The target is an MntR family transcriptional regulator from Lachnospiraceae, and the binder is a nanobody of 115 residues. All structures and effects described here are computed, and none is measured.

Target sequence: MDPARGPEFRRSGKKRMRRRRQKRKAGKRTAERKRGWEMKAYETHESEENYLESILMLSIDHRNVRAIDIANMLGFSKPSVSVALKRLREEGKVEVDERGFLSLTETGLKIAQSTYEKHLVLTDVLVALGVNAYTASQDACRIEHVLSPESFSKIKEYYHAHCKVEPKV

Starting nanobody: QVQLVESGGGLVQAGGSLRLSCAASGFDLRLLSVYWYRQAPGKEREWVAAIIGIDDDTEYADSVKGRFTISRDNAKNTVYLQMNSLKPEDTAVYYCYVFTPNGYWGQGTQVTVSA

The two are predicted to dock like this:
């Protein structure tokens, strides 16, 4: 099970009520419009971290990473991935070489590493609390993008003190 | 394939120093967080230190803060744990751990600190 695919699971059906919430109809009052811009900003920020994290995860085994690999991993359309990668390149977080292979800049890698650590720690903590692994991974995916550094630091303290990490043989 | 090899353990008198190494093959340690853990006889494994990200952000357990320093040499794909002012309670097998969903451990290196 791939933790990085959390926000899009079976989204075509009823799986992604959060996506429908983010696309709420514009017929509501001005207050809902303000919430709309906040939801959009949150969605954009979260999407950037998901892309950067995905590039890191695919790179762990020294794999050559292409835009199609990101699209397949995240379940996003090719045009959406292309737009996101263009923005990430303009922001100096991703590079694309002449063969189309993606790499993270120092800035992009820093963000990806932080997001990935949060994902792994949060998943393990939730499992230790009795949440099944699939649900824990999905929830970690949602939480990892919104935690403050202070809150995550405290969660890591709990993780180190209470979550057993057993060696493989 | 993937391999982590710890080295640098041994017997040292209290107040002494040791430098542990964790050398990796099959991984690029720069991409990943690397943790040190230790396990004393009859005790549960405990976290000691971590090096996170390309800027060498570091974190330490309270029991070793100010005495231990974790560092990384990307050219050698190796993470180090410099242990100064060692105490008998630092006696343990020390393990490096690469923080991934699969989790990769080395075999450990024994550190013994005599009074």
């Amino acid at each position: 099970m791939d933790p990085a695919r959390g926000p899009e699971f079976r989204r075509s059906g009823k799986k992604r009520m959060r996506r429908r919430r983010q696309k709420r109809k514009a017929g509501k009052r001005t207050a809902e419009r303000k919430r709309g811009w906040e939801m959009k900003a949150y969605e954009t920020h979260e999407s950037e971290e998901n892309y950067l994290e995905s590039i890191l995860m695919l790179s762990i085994d020294h794999r050559n990473v292409r835009a199609i690999d990101i699209a397949n991993m995240l379940g996003f359309s090719k045009p959406s991935v292309s737009v996101a990668l263009k923005r990430l390149r303009e922001e100096g977080k991703v590079e694309v070489d002449e063969r189309g292979f993606l790499s993270l800049t120092e800035t992009g890698l820093k963000i990806a590493q932080s997001t990935y650590e949060k994902h792994l720690v949060l998943t393990d903590v939730l499992v230790a609390l009795g949440v099944n692994a699939y649900t824990a991974s999905q929830d970690a995916c949602r939480i990892e993008h919104v935690l403050s550094p202070e809150s995550f630091s405290k969660i890591k303290e709990y993780y180190h003190a209470h979550c057993k990490v057993e060696p493989k043989v | 394939q993937v391999q982590l090899v710890e080295s640098g353990g041994g017997l040292v008198q209290a107040g002494g120093s040791l430098r542990l190494s964790c050398a990796a093959s099959g991984f690029d340690l720069r991409l990943l967080s690397v943790y040190w853990y230790r396990q004393a006889p009859g005790k549960e494994r405990e976290w000691v230190a971590a090096i996170i990200g390309i800027d060498d952000d570091t974190e330490y357990a309270d029991s070793v803060k100010g005495r231990f320093t974790i560092s990384r040499d990307n050219a050698k794909n190796t993470v180090y744990l410099q242990m100064n002012s060692l105490k008998p309670e630092d006696t343990a097998v020390y393990y490096c751990y690469v923080f991934t969903p699969n989790g990769y451990w080395g075999q450990g290196t024994q550190v013994t600190v005599s009074a």

Residues are numbered sequentially along each chain, not by an antibody scheme.

The starting design sits across several target helices and a loop near the target's C-terminus. The binder's CDR1 and CDR2 meet target residues L56, I60, L109, K110 and Q113, while CDR3 reaches the target's Y116, E117, L120 and Y159. Binder framework residues, including Y37, E44, R45 and W105, line the target loop from K164 to P167. This design is the first lead, and each new design is compared with the current lead.

## Design 1: S33N

Q: Would S33N be a gain or a loss for predicted binding?

A: A loss. The binder's S33, in CDR1, has no consistent contact with the target, and with asparagine there the complex cannot be placed reliably. The position may have little room for a larger side chain, but the contacts do not show a cause. Serine stays.

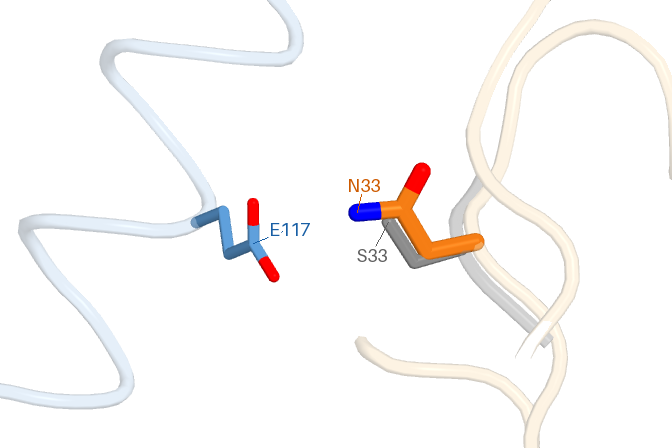
S33N is shown near target E117, with the old side chain gray, the new one orange and target residues blue. Dashes in these pictures mark polar contacts in a single prediction; the text follows the consensus of the predictions, so the two can differ.

## Design 2: G103N

Q: Does G103N leave predicted binding unchanged?

A: No, it falls sharply. The binder's G103, in CDR3, makes no lasting target contact, and the mutant yields no dependable model of the complex. Glycine permits backbone angles that most residues resist, so the loop may need it for its shape. The lead keeps G103.

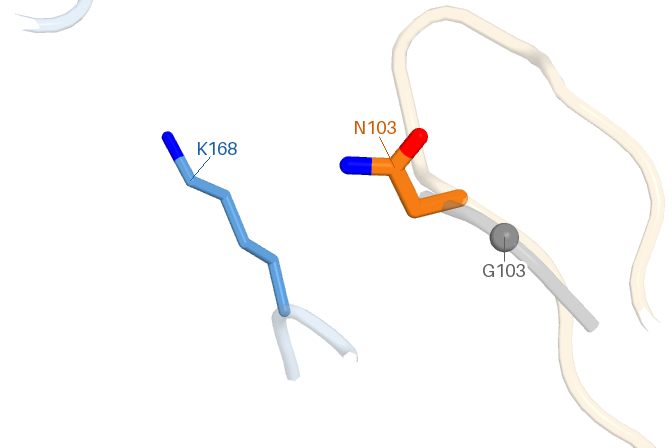
G103N is shown with target K168.

## Design 3: I54A

Q: How would you describe the expected impact of I54A on binding?

A: Strongly negative, most likely. In CDR2, the binder's I54 rests against target E106 and L109 and forms a backbone hydrogen bond with target Q113. With alanine, the binding position becomes uncertain. A lone methyl group probably covers too little of this helix surface, and the mutation is dropped.

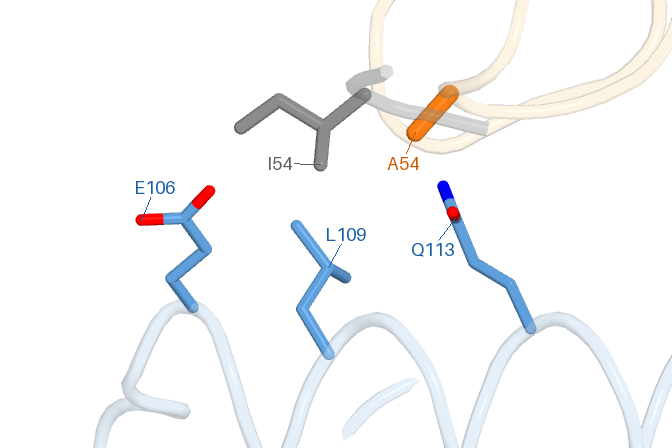
I54A is shown with target E106, L109 and Q113.

## Design 4: F99V

Q: How does F99V change predicted binding?

A: It erodes binding. The binder's F99, in CDR3, lays its ring among target E117, L120, V121 and Y159. The valine version has no trustworthy modelled arrangement. Valine is also hydrophobic, but it is short and branched and probably cannot span the same space. The lead is unchanged.

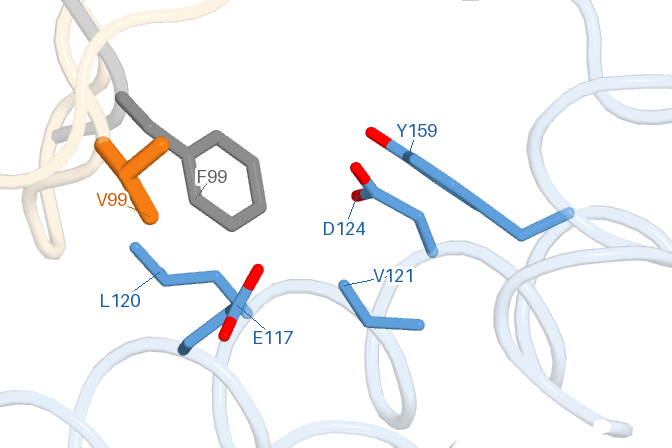
F99V is shown with target E117, L120, V121, D124 and Y159.

## Design 5: I52L

Q: Is I52L predicted to be a gain or a loss for binding?

A: A loss. The binder's I52, in CDR2, leans on target E117, whereas the leucine version finds no convincing fit. The two residues are the same size, but leucine branches farther from the backbone, so shape may be the difficulty. Isoleucine stays.

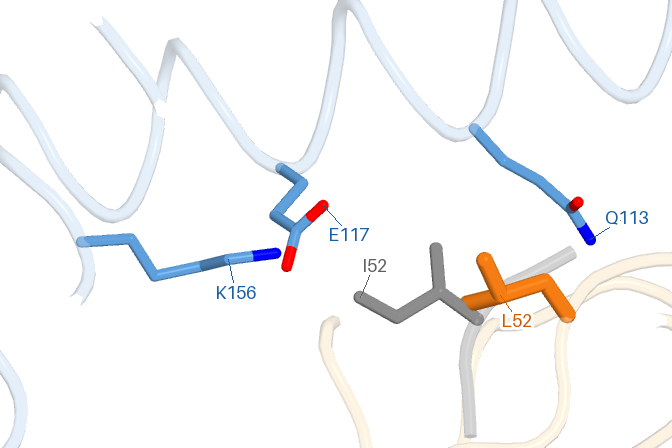
I52L is shown with target Q113, E117 and K156.

## Design 6: D55M

Q: Is binding expected to stay the same with D55M?

A: No, it drops steeply. The binder's D55, in CDR2, lies against target K110 and forms a salt bridge with it. Methionine has no charge to offer the lysine, and the mutant cannot be positioned with confidence. The missing charge pair is a plausible cause, so far as one substitution can tell. D55 is retained.

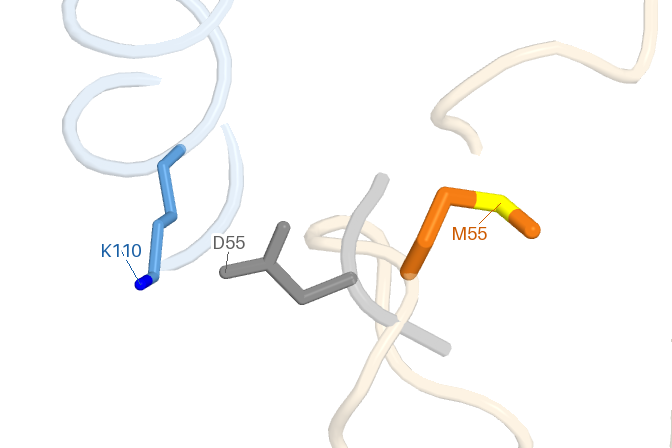
D55M is shown with target K110, with the variant laid onto the earlier design's pose.

## Design 7: P101I

Q: What impact would P101I have on predicted binding?

A: A positive one, most likely. The binder's P101, in CDR3, sits against target Y116 and L120. Isoleucine keeps those contacts and adds backbone hydrogen bonds to target Y116 and K168. Unlike proline, it has a backbone NH and lets the chain turn more freely, which may help the loop settle while still covering the hydrophobic patch. This design becomes the current lead.

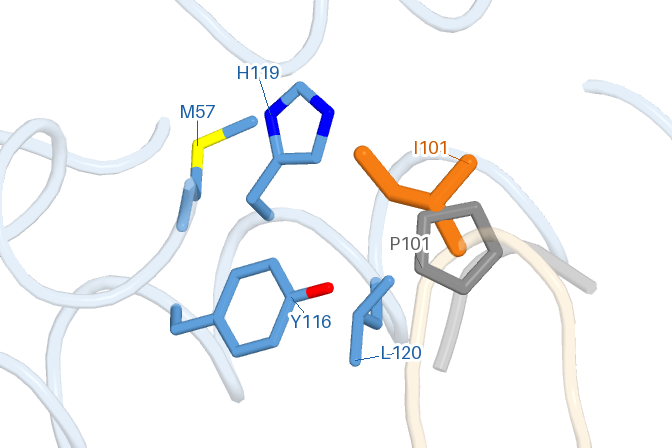
P101I is shown with target M57, Y116, H119 and L120.

## Design 8: Y97W

Q: Briefly, what does Y97W do to modelled binding?

A: It erodes binding severely. The binder's Y97, at the base of CDR3, contacts V165 in the target's loop. With tryptophan, no reliable complex emerges. The larger double ring may fit poorly, and it also lacks tyrosine's hydroxyl. The lead keeps Y97.

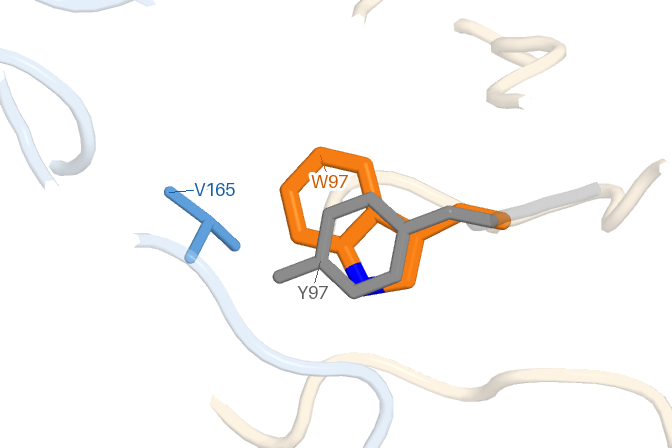
Y97W is shown with target V165.

## Design 9: R30Y and I54V

Q: Would R30Y and I54V together be a gain or a loss for predicted binding?

A: Neither one. In the binder's CDR1, Y30 keeps the backbone hydrogen bond that R30 makes to target Q113 and adds contact with target L109. In CDR2, V54 preserves the contacts of I54 with target E106, L109 and Q113 and also meets K110. Valine seems to supply bulk that alanine could not, although the two mutations could be offsetting each other. Neither is carried forward.

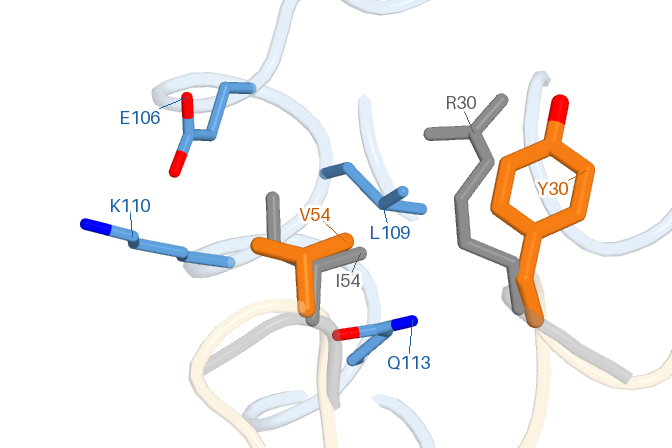
R30Y and I54V are shown with target E106, L109, K110 and Q113.

## Design 10: F99H

Q: Does F99H leave expected binding where it is?

A: No, it goes up. In the current lead, the binder's F99 contacts target L120, V121 and Y159. Histidine gives up V121, keeps the other contacts and hydrogen-bonds to target E117 and Y159. The binder's Y35 also gains a hydrogen bond to target E117. This site mixes hydrophobic and polar groups, so a ring with nitrogen atoms plausibly suits it better than phenylalanine or valine. The design becomes the current lead, with I101 and H99.

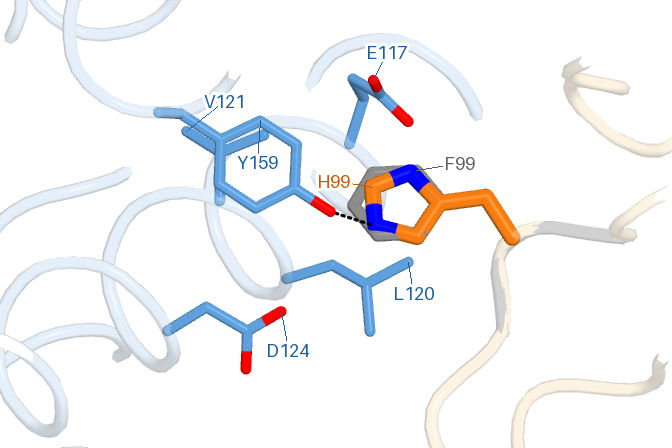
F99H is shown with target E117, L120, V121, D124 and Y159.

## Design 11: Y97F

Q: How would you describe the predicted effect of Y97F on binding?

A: Very negative, most likely. The binder's F97 meets target V165 just as Y97 does, but contacts shift elsewhere. Binder F27 loses target I60, binder I54 loses target K110, and binder E59 loses a hydrogen bond to target H160, while binder H99 gains one to target D124. Both replacements at position 97 lack tyrosine's hydroxyl, which suggests that it matters, though the local contacts do not explain why. Tyrosine stays.

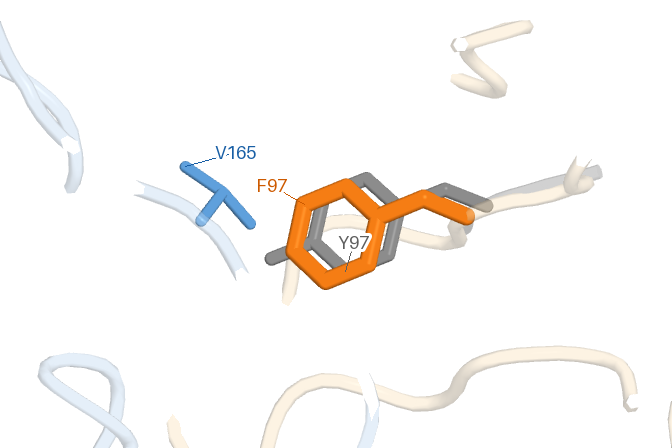
Y97F is shown with target V165.

## Design 12: E59D

Q: In short, how is E59D expected to change binding?

A: It weakens binding greatly. The binder's E59, in CDR2, forms a salt bridge with target K156 and a hydrogen bond with target H160. Aspartate only grazes H160, and the nanobody shifts on the target. Binder D28, L31 and Y35 lose contacts with target H62, S59 and E117 respectively, although binder H99 gains a hydrogen bond to target D124. Aspartate has the same charge but is one carbon shorter, so reach is the likely problem. The lead keeps E59.

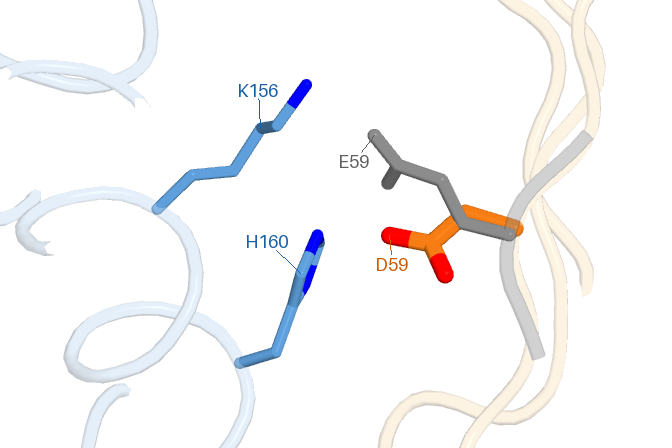
E59D is shown with target K156 and H160.

## Design 13: L32V and T100S

Q: Are L32V and T100S together a predicted gain or loss for binding?

A: A gain. Each smaller side chain keeps its predecessor's partner: the binder's V32 in CDR1 meets target I60, and its S100 in CDR3 meets target Y116. Binder L31 now reaches target I60, and binder N102 hydrogen-bonds to target D61. In exchange, binder F27 loses target I60, and the backbone hydrogen bonds from binder D28 to target H62 and from binder I101 to target K168 disappear. Less bulk may let the loops reseat, but neither mutation can be credited alone. Both join the current lead.

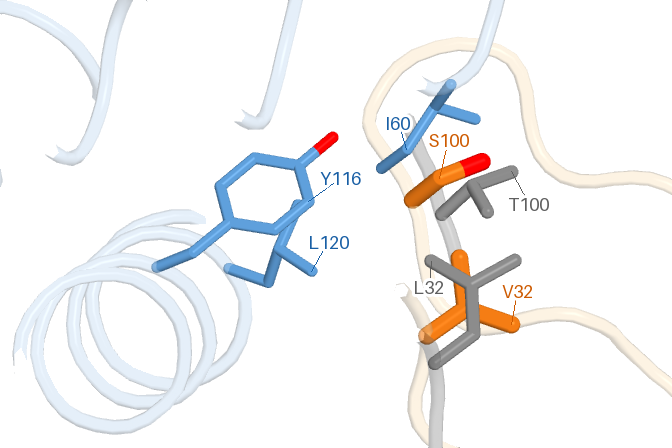
L32V and T100S are shown with target I60, Y116 and L120.

## Design 14: Y35F and I52V

Q: Do Y35F and I52V together leave predicted binding unchanged?

A: Yes, essentially. In the binder's CDR1, F35 keeps the ring contacts of Y35 with target Y159 and H160 but cannot hydrogen-bond to E117. In CDR2, I52 now only brushes target E117 and K156, and V52 makes no consistent contact. The bond from binder N102 to target D61 also goes. These interactions appear dispensable here, and valine, which branches like isoleucine, may fit where leucine did not. Neither mutation is kept.

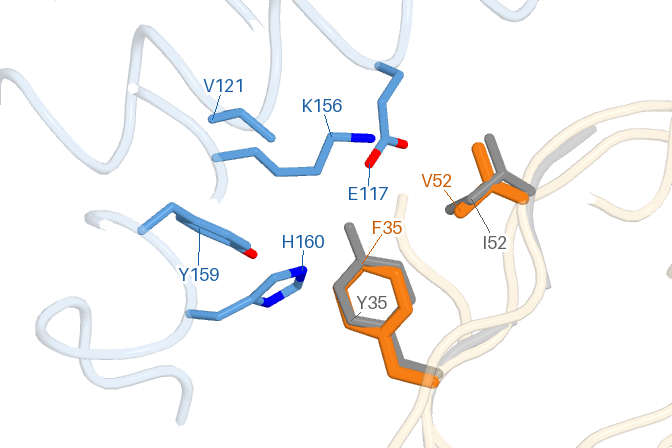
Y35F and I52V are shown with target E117, V121, K156, Y159 and H160.

## Design 15: H99G

Q: What is the likely impact of H99G on modelled binding?

A: Strongly negative. The binder's H99 hydrogen-bonds to target E117 and Y159 and rests against L120 and Y159, whereas glycine scarcely reaches target Y116 and L120. Binder Y35 loses its bond to target E117, and binder E59 comes close to that same negative charge. Binder D55 loses close contact with target K110, though it also escapes the like charge of target E106. New contacts from binder I52 to target E117 and from binder I101 to target K168 do not compensate. As with valine, the site probably misses a ring. H99 stays.

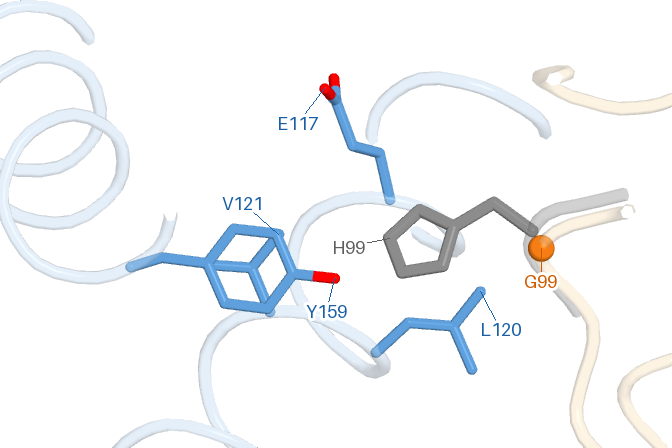
H99G is shown with target E117, L120, V121 and Y159.

## Design 16: G53N

Q: How does G53N change predicted binding?

A: It leaves binding about as is. The binder's G53, in CDR2, only skims target Q113, and asparagine lies against it more fully. No hydrogen bond accompanies the extra contact, which may be why it brings no clear benefit. The lead keeps glycine.

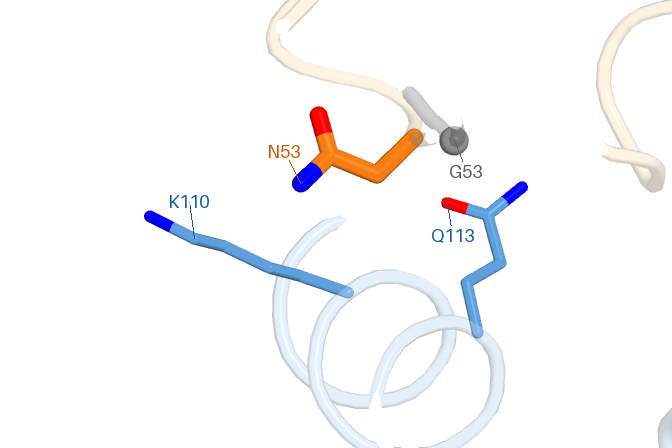
G53N is shown with target K110 and Q113.

## The best design

The best design overall is design 13, which carries L32V, F99H, T100S and P101I. It is predicted to bind far better than the starting nanobody, and its interface is modelled with confidence.

Final nanobody: QVQLVESGGGLVQAGGSLRLSCAASGFDLRLVSVYWYRQAPGKEREWVAAIIGIDDDTEYADSVKGRFTISRDNAKNTVYLQMNSLKPEDTAVYYCYVHSINGYWGQGTQVTVSA

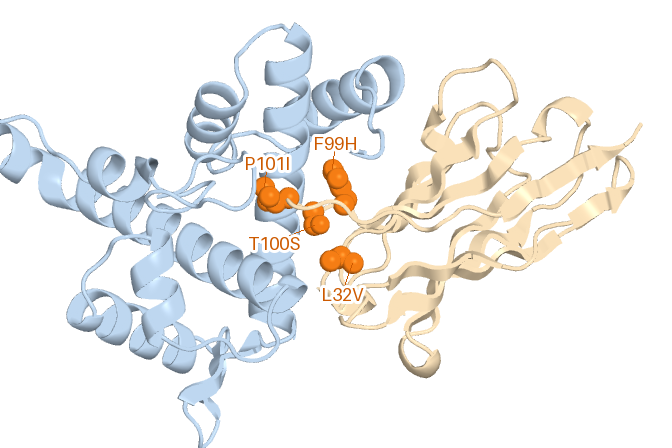
The final complex is shown with the target pale blue, the binder pale orange and the side chains that differ from the start as orange spheres.

## What this target wants from a binder

In CDR3, the predictions favor a hydrogen-bonding ring at binder position 99, facing target E117, L120 and Y159. At position 101 they favor isoleucine over proline, covering target Y116 and L120 with a backbone free to form hydrogen bonds. Valine at 32 and serine at 100 are favored as a pair.

Around this center, they favor a branched hydrophobic residue at binder position 54 against target L109, aspartate at 55 for target K110, and the reach of glutamate at 59 for target K156. Tyrosine is preferred at 97, beside target V165. Binder L31 against the target's L56, I60 and L109, and the framework contacts along the target loop, are also part of the modelled interface, though they are never varied.

The predictions argue against shrinking binder position 99 to valine or glycine, or 54 to alanine, and against removing the charge at 55. They also disfavor asparagine at 33 or 103, even though the original residues have no consistent target contact in the starting design. Changes that look conservative deserve care too, since I52L, E59D and Y97F all lower predicted binding.